# Nanobody designs against a gammaproteobacterial transcriptional antiterminator

Target, a transcriptional antiterminator from Gammaproteobacteria: MTSHISCDAHDYFEIVCMRRSLIKVTTYNNQEYKGVPYSIDIIERKERLKIETYKGSESILLIDIIKLEAIGNKVTAHNFCVEW

Starting nanobody, numbered sequentially rather than by an antibody scheme: QVQLQESGGGLVQAGGSLRLSCAASGHTSSIYAMGWFRQAPGKEREFVGAIYWDSGIRSYADSVKDRFTISRDNAKNTVYLEMNNLKPEDTAVYYCAAILRRTIFPNDPDLYNYWGQGTQVTVSS

Predicted structure:
């Protein structure tokens, strides 16, 4: 059975990529990634968030992400914290 | 056609915890998301957090994201706001609200179709 990301969760990832927001993502094993997302790619049949961090580009499975924070934007509505 | 009733407010000391409830009745099958807002005297109404009814995704304002937790009980059509490490600046009337249409902007109060009457939370130092 394939794990699915809800439409709402997927929309949050799409909008931070479109806005090039500074984000922090947290995975199920409590690893954190901070940077600017730039795409959602399908690699080996799984969706992955591509994020440019200070250490370079990272590729994170969407299904592993349990928390997404958009931070540091002057427009308040562009900052948010969502978890699932 | 949706009625919302908050409960659980009260007086609590700083550093304490409190749990608010919001019971939904009526046409609850049409609810897309439930939100919590608060308003302190002399201030504008402020988004606190929201939960999507079916997916369970939770959204929080930055000021509360590490201290507050939203949950739901599907059997009771009830949403909870668990508030921990309360501070005097959390003092406000807390409102529950419901959105009937899909959105990823639950922080916009203009999108909410139904509102509760509010419950007072007072945090003393």
């Amino acid at each position: 059975m394939t794990s699915h990301i809800s439409c709402d969760a997927h929309d949050y990832f799409e909008i931070v990529c479109m806005r090039r927001s500074l984000i922090k993502v947290t995975t199920y094993n409590n690893q954190e990634y901070k940077g600017v997302p730039y795409s959602i790619d399908i690699i080996e049949r799984k969706e992955r968030l591509k994020i440019e961090t200070y250490k370079g580009s990272e590729s994170i499975l969407l299904i592993d992400i349990i928390k997404l924070e958009a931070i540091g934007n002057k427009v308040t509505a562009h900052n948010f914290c969502v978890e699932w | 056609q949706v009625q919302l009733q908050e409960s659980g407010g009260g007086l609590v000391q700083a550093g304490g915890s409190l749990r608010l409830s919001c019971a939904a009745s009526g046409h609850t099958s049409s609810i897309y998301a439930m939100g919590w807002f608060r308003q302190a005297p002399g201030k504008e109404r402020e988004f606190v957090g929201a939960i999507y009814w079916d997916s369970g995704i939770r959204s929080y304002a930055d000021s509360v994201k590490d201290r507050f937790t939203i949950s739901r009980d599907n059997a009771k059509n009830t949403v909870y706001l668990e508030m921990n490490n309360l501070k005097p600046e959390d003092t406000a009337v807390y409102y529950c609200a419901a959105i009937l249409r899909r959105t990823i902007f639950p922080n916009d109060p203009d999108l909410y179709n139904y509102w509760g009457q509010g419950t007072q939370v007072t945090v003393s130092s």

All structures and effects on binding here come from computational prediction, not from measurement.

## Design 1: T103K

With T103K in place, predicted binding stays level. Neither threonine nor lysine at this CDR3 position makes a lasting contact with the target. Nearby, binder F105 takes over from I104 against target Y12. The starting nanobody remains the baseline.

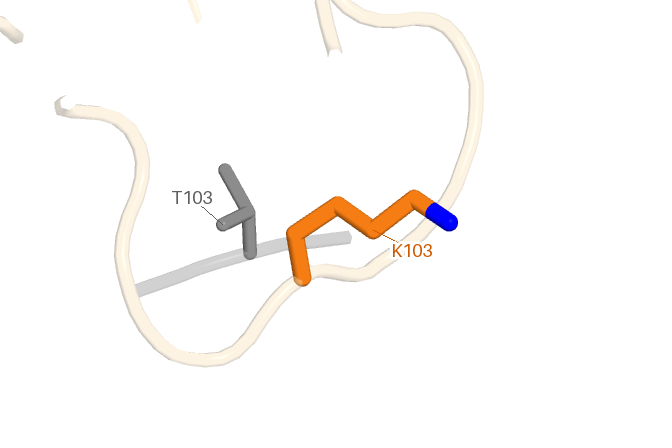
T103K, with no target residue near enough to draw; close-ups show old side chains in gray, new ones in orange and target residues in blue. Here and below, any dashes link polar atoms that lie close in one sampled model; some don't hold up in repeat predictions, and the text doesn't count them.

## Design 2: W53L+R102K+N107T

Under W53L+R102K+N107T, modelled binding is essentially unaffected. In CDR3, lysine 102 keeps the salt bridge to target D11 but loses arginine's links to D8 and the C7 backbone. Position 53 in CDR2 engages nothing either way, and 107 gives up only a faint touch on target A77. The baseline stands.

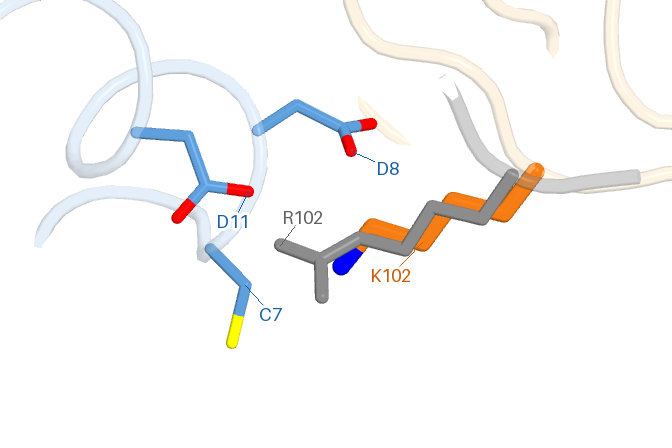
R102K beside target C7, D8 and D11.

## Design 3: I57A

The takeaway for I57A: predicted binding improves. In CDR2, isoleucine lies against target D8, A9 and W84, whereas alanine meets only W84. Binder R102 settles against target C7, while Y32 loses its hydrogen bond to target D8 and Y60 its side-chain contacts with E83. The lost contacts do not explain a gain, though a smaller residue may let the loop seat more comfortably. I57A enters the baseline.

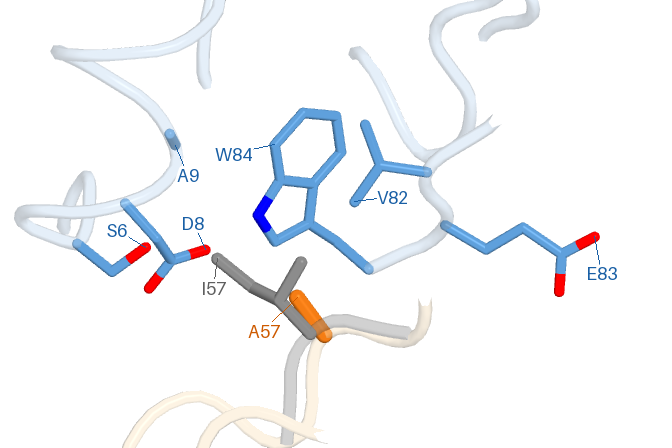
I57A among target D8, A9 and W84.

## Design 4: S55R+A57L+R58S

With S55R+A57L+R58S, predicted binding falls sharply, and the nanobody has no reliable placement. In the baseline, these CDR2 residues supply a hydrogen bond to target D8 (S55), contact with W84 (A57) and backbone pairing with E83 (R58). Their effects cannot be separated, and none of the mutations is kept.

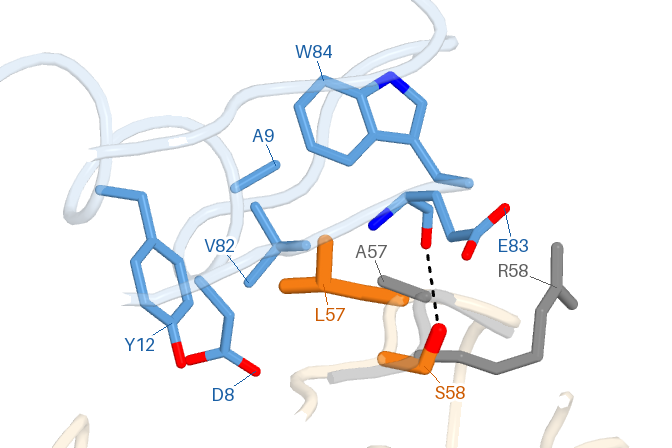
A57L and R58S near target D8, E83 and W84.

## Design 5: S55G+R101E+R102K

Under S55G+R101E+R102K, expected binding is much worse, with no dependable model of the complex. Glycine removes the hydroxyl that bonds to target D8, and glutamate reverses a CDR3 charge beside R102, the partner of target D11. R102K is tolerated in design 2, which casts suspicion on the other mutations or the combination. The baseline is unchanged.

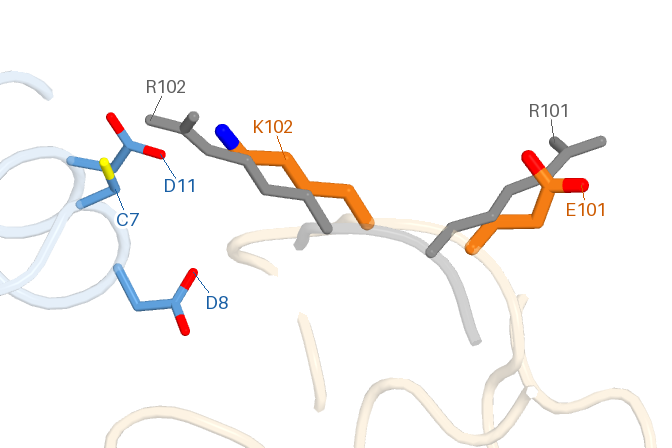
R101E and R102K with target C7, D8 and D11.

## Design 6: R58K

For R58K, the prediction is that binding deteriorates severely. The binding geometry becomes uncertain even though the positive charge is preserved. Baseline R58 pairs with target E83 through its backbone, which lysine could also do, so the contacts leave this loss unexplained. Arginine stays.

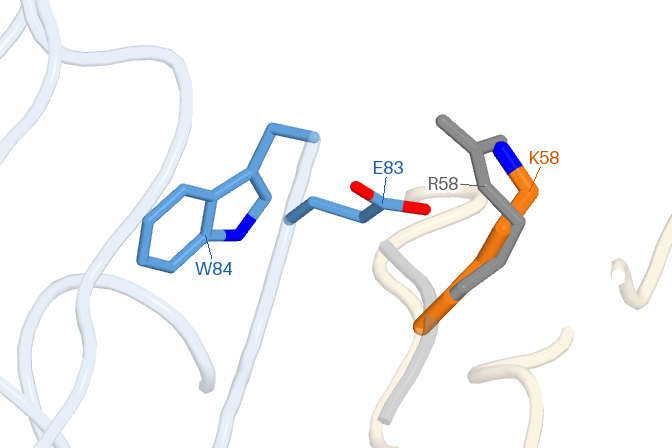
R58K next to target E83 and W84.

## Design 7: S59H

With S59H in place, computed binding rises. This CDR2 serine hydrogen-bonds to the backbone of target C81. Histidine instead hydrogen-bonds to Y12 and nestles against Y12, F80 and V82. Its polar ring appears well suited to bridging the target's helix and strand. Binder D62 also gains contact with target N79, while S55 lets go of D8. S59H joins the baseline.

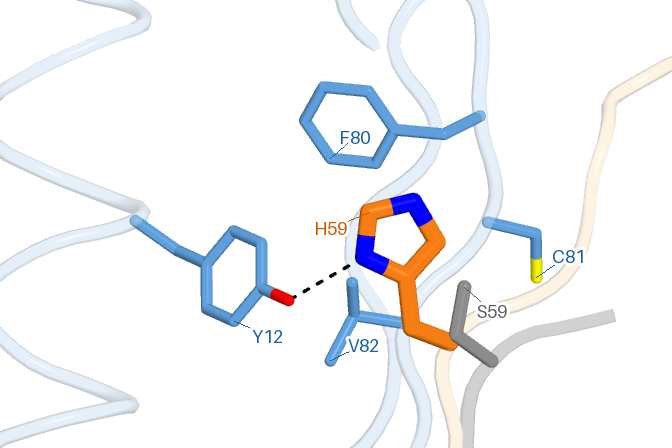
S59H among target Y12, F80, C81 and V82.

## Design 8: H59L

Under H59L, predicted binding is far worse, and no convincing complex forms. Leucine could offer hydrophobic surface to target F80 and V82, but it cannot hydrogen-bond to Y12. Serine and histidine both make a hydrogen bond from this position, suggesting that hydrophobicity alone is insufficient. H59 is retained.

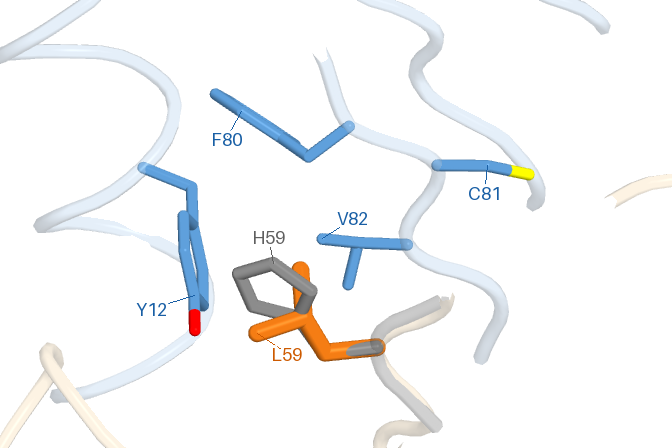
H59L facing target Y12, F80 and V82.

## Design 9: I104P

The takeaway for I104P: modelled binding deteriorates. This CDR3 isoleucine covers target D8, D11, Y12 and I15 along the helix, while proline reaches only D11 and I15. Binder F105 gains contact with I15 and S55 regains its bond to D8, but these apparently do not make up for the reduced coverage. The baseline keeps I104.

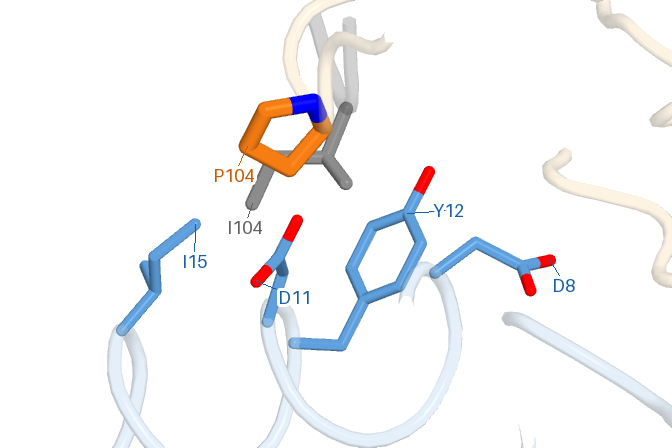
I104P against target D8, D11, Y12 and I15.

## Design 10: R101E

With R101E, predicted binding falls. Neither side chain holds a contact with the target, so direct interactions offer no explanation. A negative charge in CDR3 may be unwelcome near the acidic target residues D8 and D11, or it may alter the loop's shape. R101 stays.

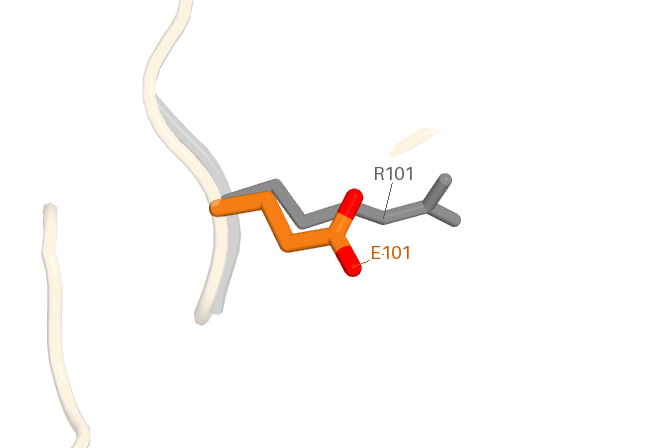
R101E, with no target residue within drawing range.

## Design 11: Y32R+A57W+H59K

Under Y32R+A57W+H59K, computed binding is much worse, and the nanobody cannot be placed with confidence. In CDR1, Y32 only grazes target D8. The CDR2 mutations put a bulky ring beside target W84 and remove the histidine that fits against Y12, F80 and V82. Either is a plausible cause, but neither is isolated. All are discarded.

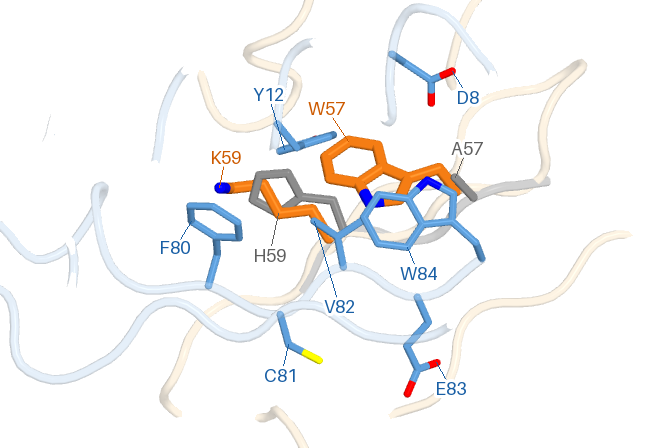
A57W and H59K, overlaid on the baseline's pose, near target Y12, F80, V82 and W84.

## Design 12: N107I

For N107I, the prediction is that binding deteriorates. Isoleucine turns a glancing CDR3 contact with target A77 into firmer packing, and binder S55 bonds to target D8 again. These gains do not account for the outcome: more contact need not mean a better design. N107 is kept.

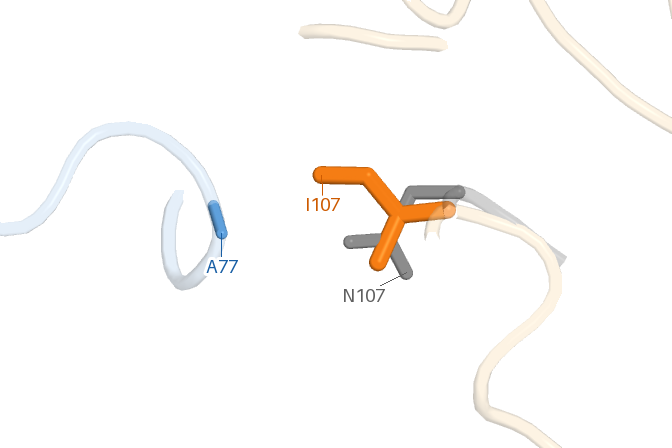
N107I beside target A77.

## Design 13: T103V+I104P+F105L

With T103V+I104P+F105L in place, predicted binding rises. CDR3 changes its grip on the target helix. V103 now brushes D11, and P104 trades isoleucine's broad coverage for light contact with D11 and I15. Where F105 only skims R19, L105 rests against Y12 and I15. Binder S55 also recovers its bond to target D8.

Since I104P alone is unfavorable, leucine may be taking over the hydrophobic role of I104, though no single mutation can be credited. All three enter the baseline.

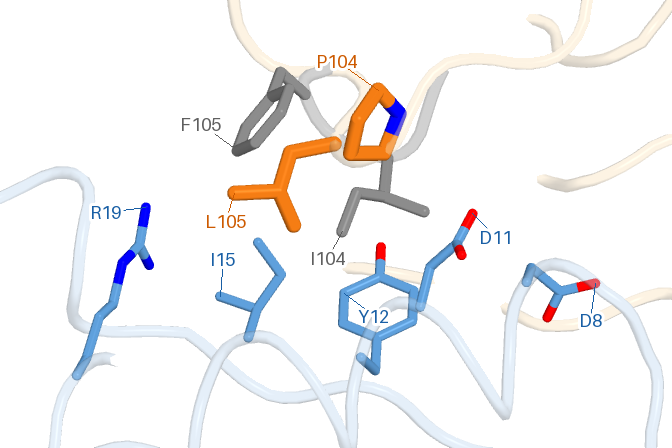
I104P and F105L along target D11, Y12, I15 and R19.

## Design 14: A57M+R58I+R102Y

Under A57M+R58I+R102Y, modelled binding is far worse. Methionine spreads beyond target W84 onto D8, A9 and Y12. Isoleucine preserves the backbone pairing with E83 but loses the packing and salt bridge that R58 makes there in this baseline. Tyrosine swaps the D11 salt bridge for a hydrogen bond. Binder Y32 and Y60 regain contacts with target D8 and E83, respectively, but the lost charge pairs, or crowding at 57, may outweigh them. The baseline holds.

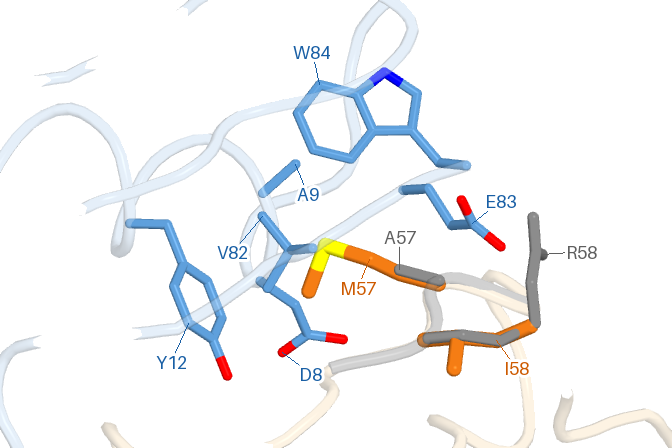
A57M and R58I around target D8, A9, Y12, E83 and W84.

## Design 15: L105E

The takeaway for L105E: predicted binding holds steady. Glutamate stays against target I15, loses Y12 and forms a salt bridge with R19. The new charge pair may offset the lost hydrophobic contact. With no clear advantage, the baseline keeps L105.

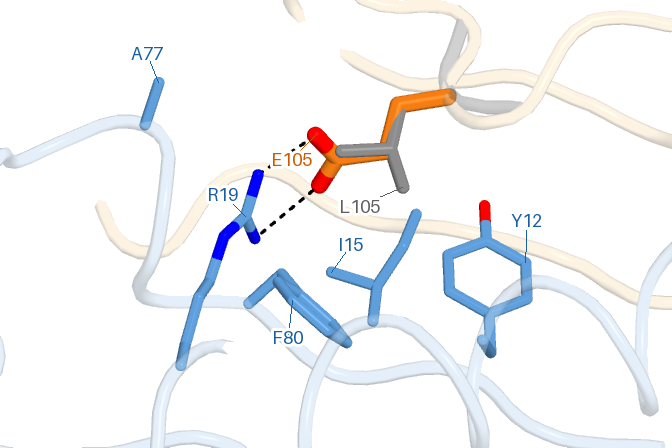
L105E near target Y12, I15 and R19.

## Design 16: A57K+P104Y+P106A

With A57K+P104Y+P106A, expected binding falls steeply, leaving no trustworthy bound arrangement. Lysine replaces the small residue beside target W84. The CDR3 prolines only lightly touch the target, P104 at D11 and I15 and P106 at Y12, but removing them could loosen the loop. Nothing is carried forward.

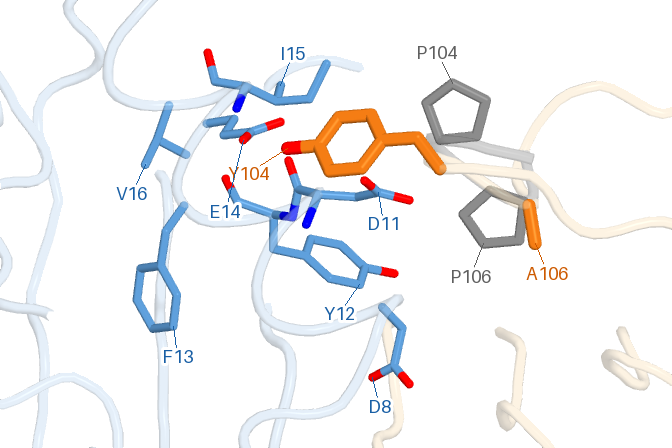
P104Y and P106A, superimposed on the baseline's pose, by target D11, Y12 and I15.

## Design 17: A57K

Under A57K alone, predicted binding is much worse, again without a well-defined complex. This mutation could by itself account for design 16. A long, charged side chain seems a poor match for the spot beside target W84, where alanine outperforms isoleucine. A57 stays.

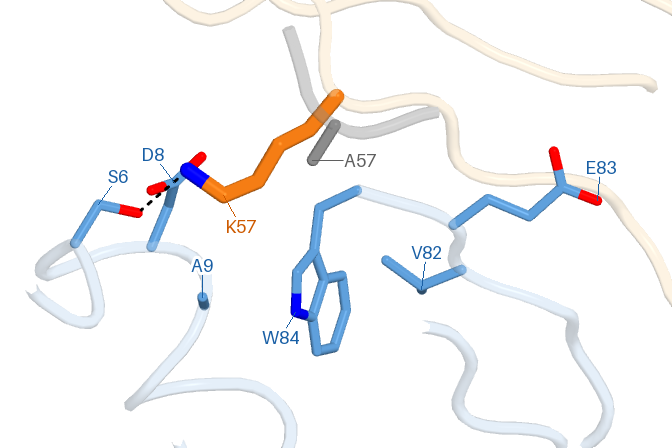
A57K among target D8, A9 and W84.

## Design 18: P106I

For P106I, the prediction is that binding deteriorates severely. Both residues just graze target Y12. However, binder L105 loses its hold on Y12, while N107 gains a hydrogen bond to the backbone of target A77. This rearrangement suggests that proline matters mainly for shaping CDR3. P106 is retained.

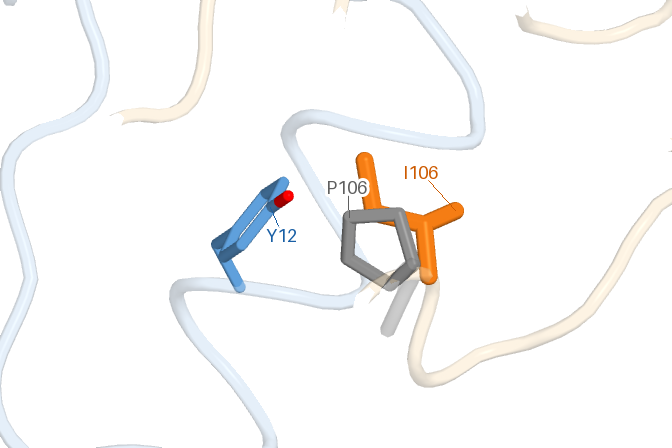
P106I next to target Y12.

## Design 19: R58T

With R58T in place, computed binding falls sharply, and the nanobody's position is unresolved. Threonine is short and neutral, so it cannot reproduce arginine's salt bridge to target E83. Lysine also fares badly in design 6, suggesting that arginine's reach or guanidinium group matters beyond its charge. R58 stays.

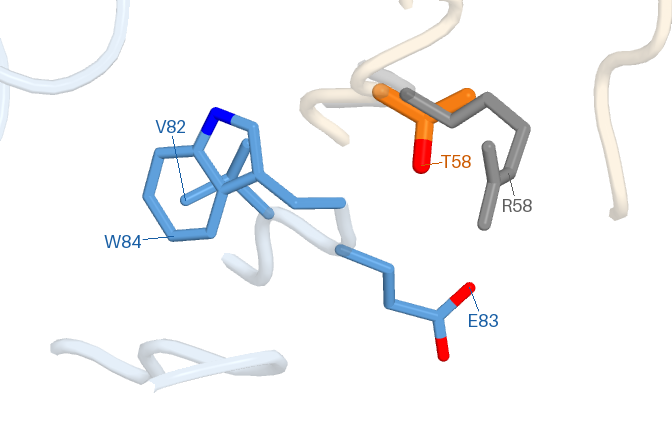
R58T, laid over the baseline's pose, beside target V82, E83 and W84.

## What this target wants from a binder

The best design is design 13, carrying I57A+S59H+T103V+I104P+F105L. It is predicted to bind far better than the starting nanobody, with a confidently modelled interface.

Final sequence: QVQLQESGGGLVQAGGSLRLSCAASGHTSSIYAMGWFRQAPGKEREFVGAIYWDSGARHYADSVKDRFTISRDNAKNTVYLEMNNLKPEDTAVYYCAAILRRVPLPNDPDLYNYWGQGTQVTVSS

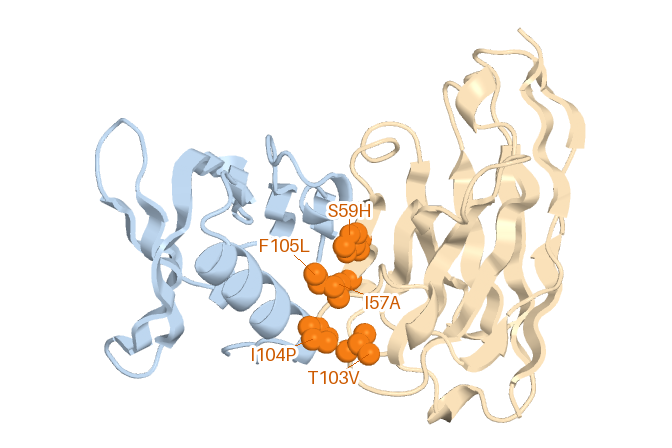
The final complex, with the target in pale blue, the nanobody in pale orange and mutated side chains as orange spheres.

The predictions favor a binder that engages both an exposed target strand and the neighboring helix. Along the strand, binder R58 and Y60 pair backbone to backbone with target E83 and C81, and R58 adds a salt bridge to E83. From the framework, K65 forms a salt bridge with target E69 and D62 touches N79, though neither is varied here. Position 57 does best with a small side chain against target W84, and 59 with histidine, which hydrogen-bonds to target Y12 while contacting F80.

On the helix, the favored design offers hydrogen bonds from binder Y52 and S55 to target Y12 and D8, respectively, and a positive residue at 102 for D11. Target Y12 and I15 suit an aliphatic side chain from CDR3, either I104 or L105 in the V103/P104 loop. Glutamate at 105, paired with target R19, does about as well.

The predictions argue against lysine and probably other large residues at 57, any tested replacement of R58, leucine at 59, glutamate at 101, isoleucine at 106 or 107, and I104P without its accompanying mutations.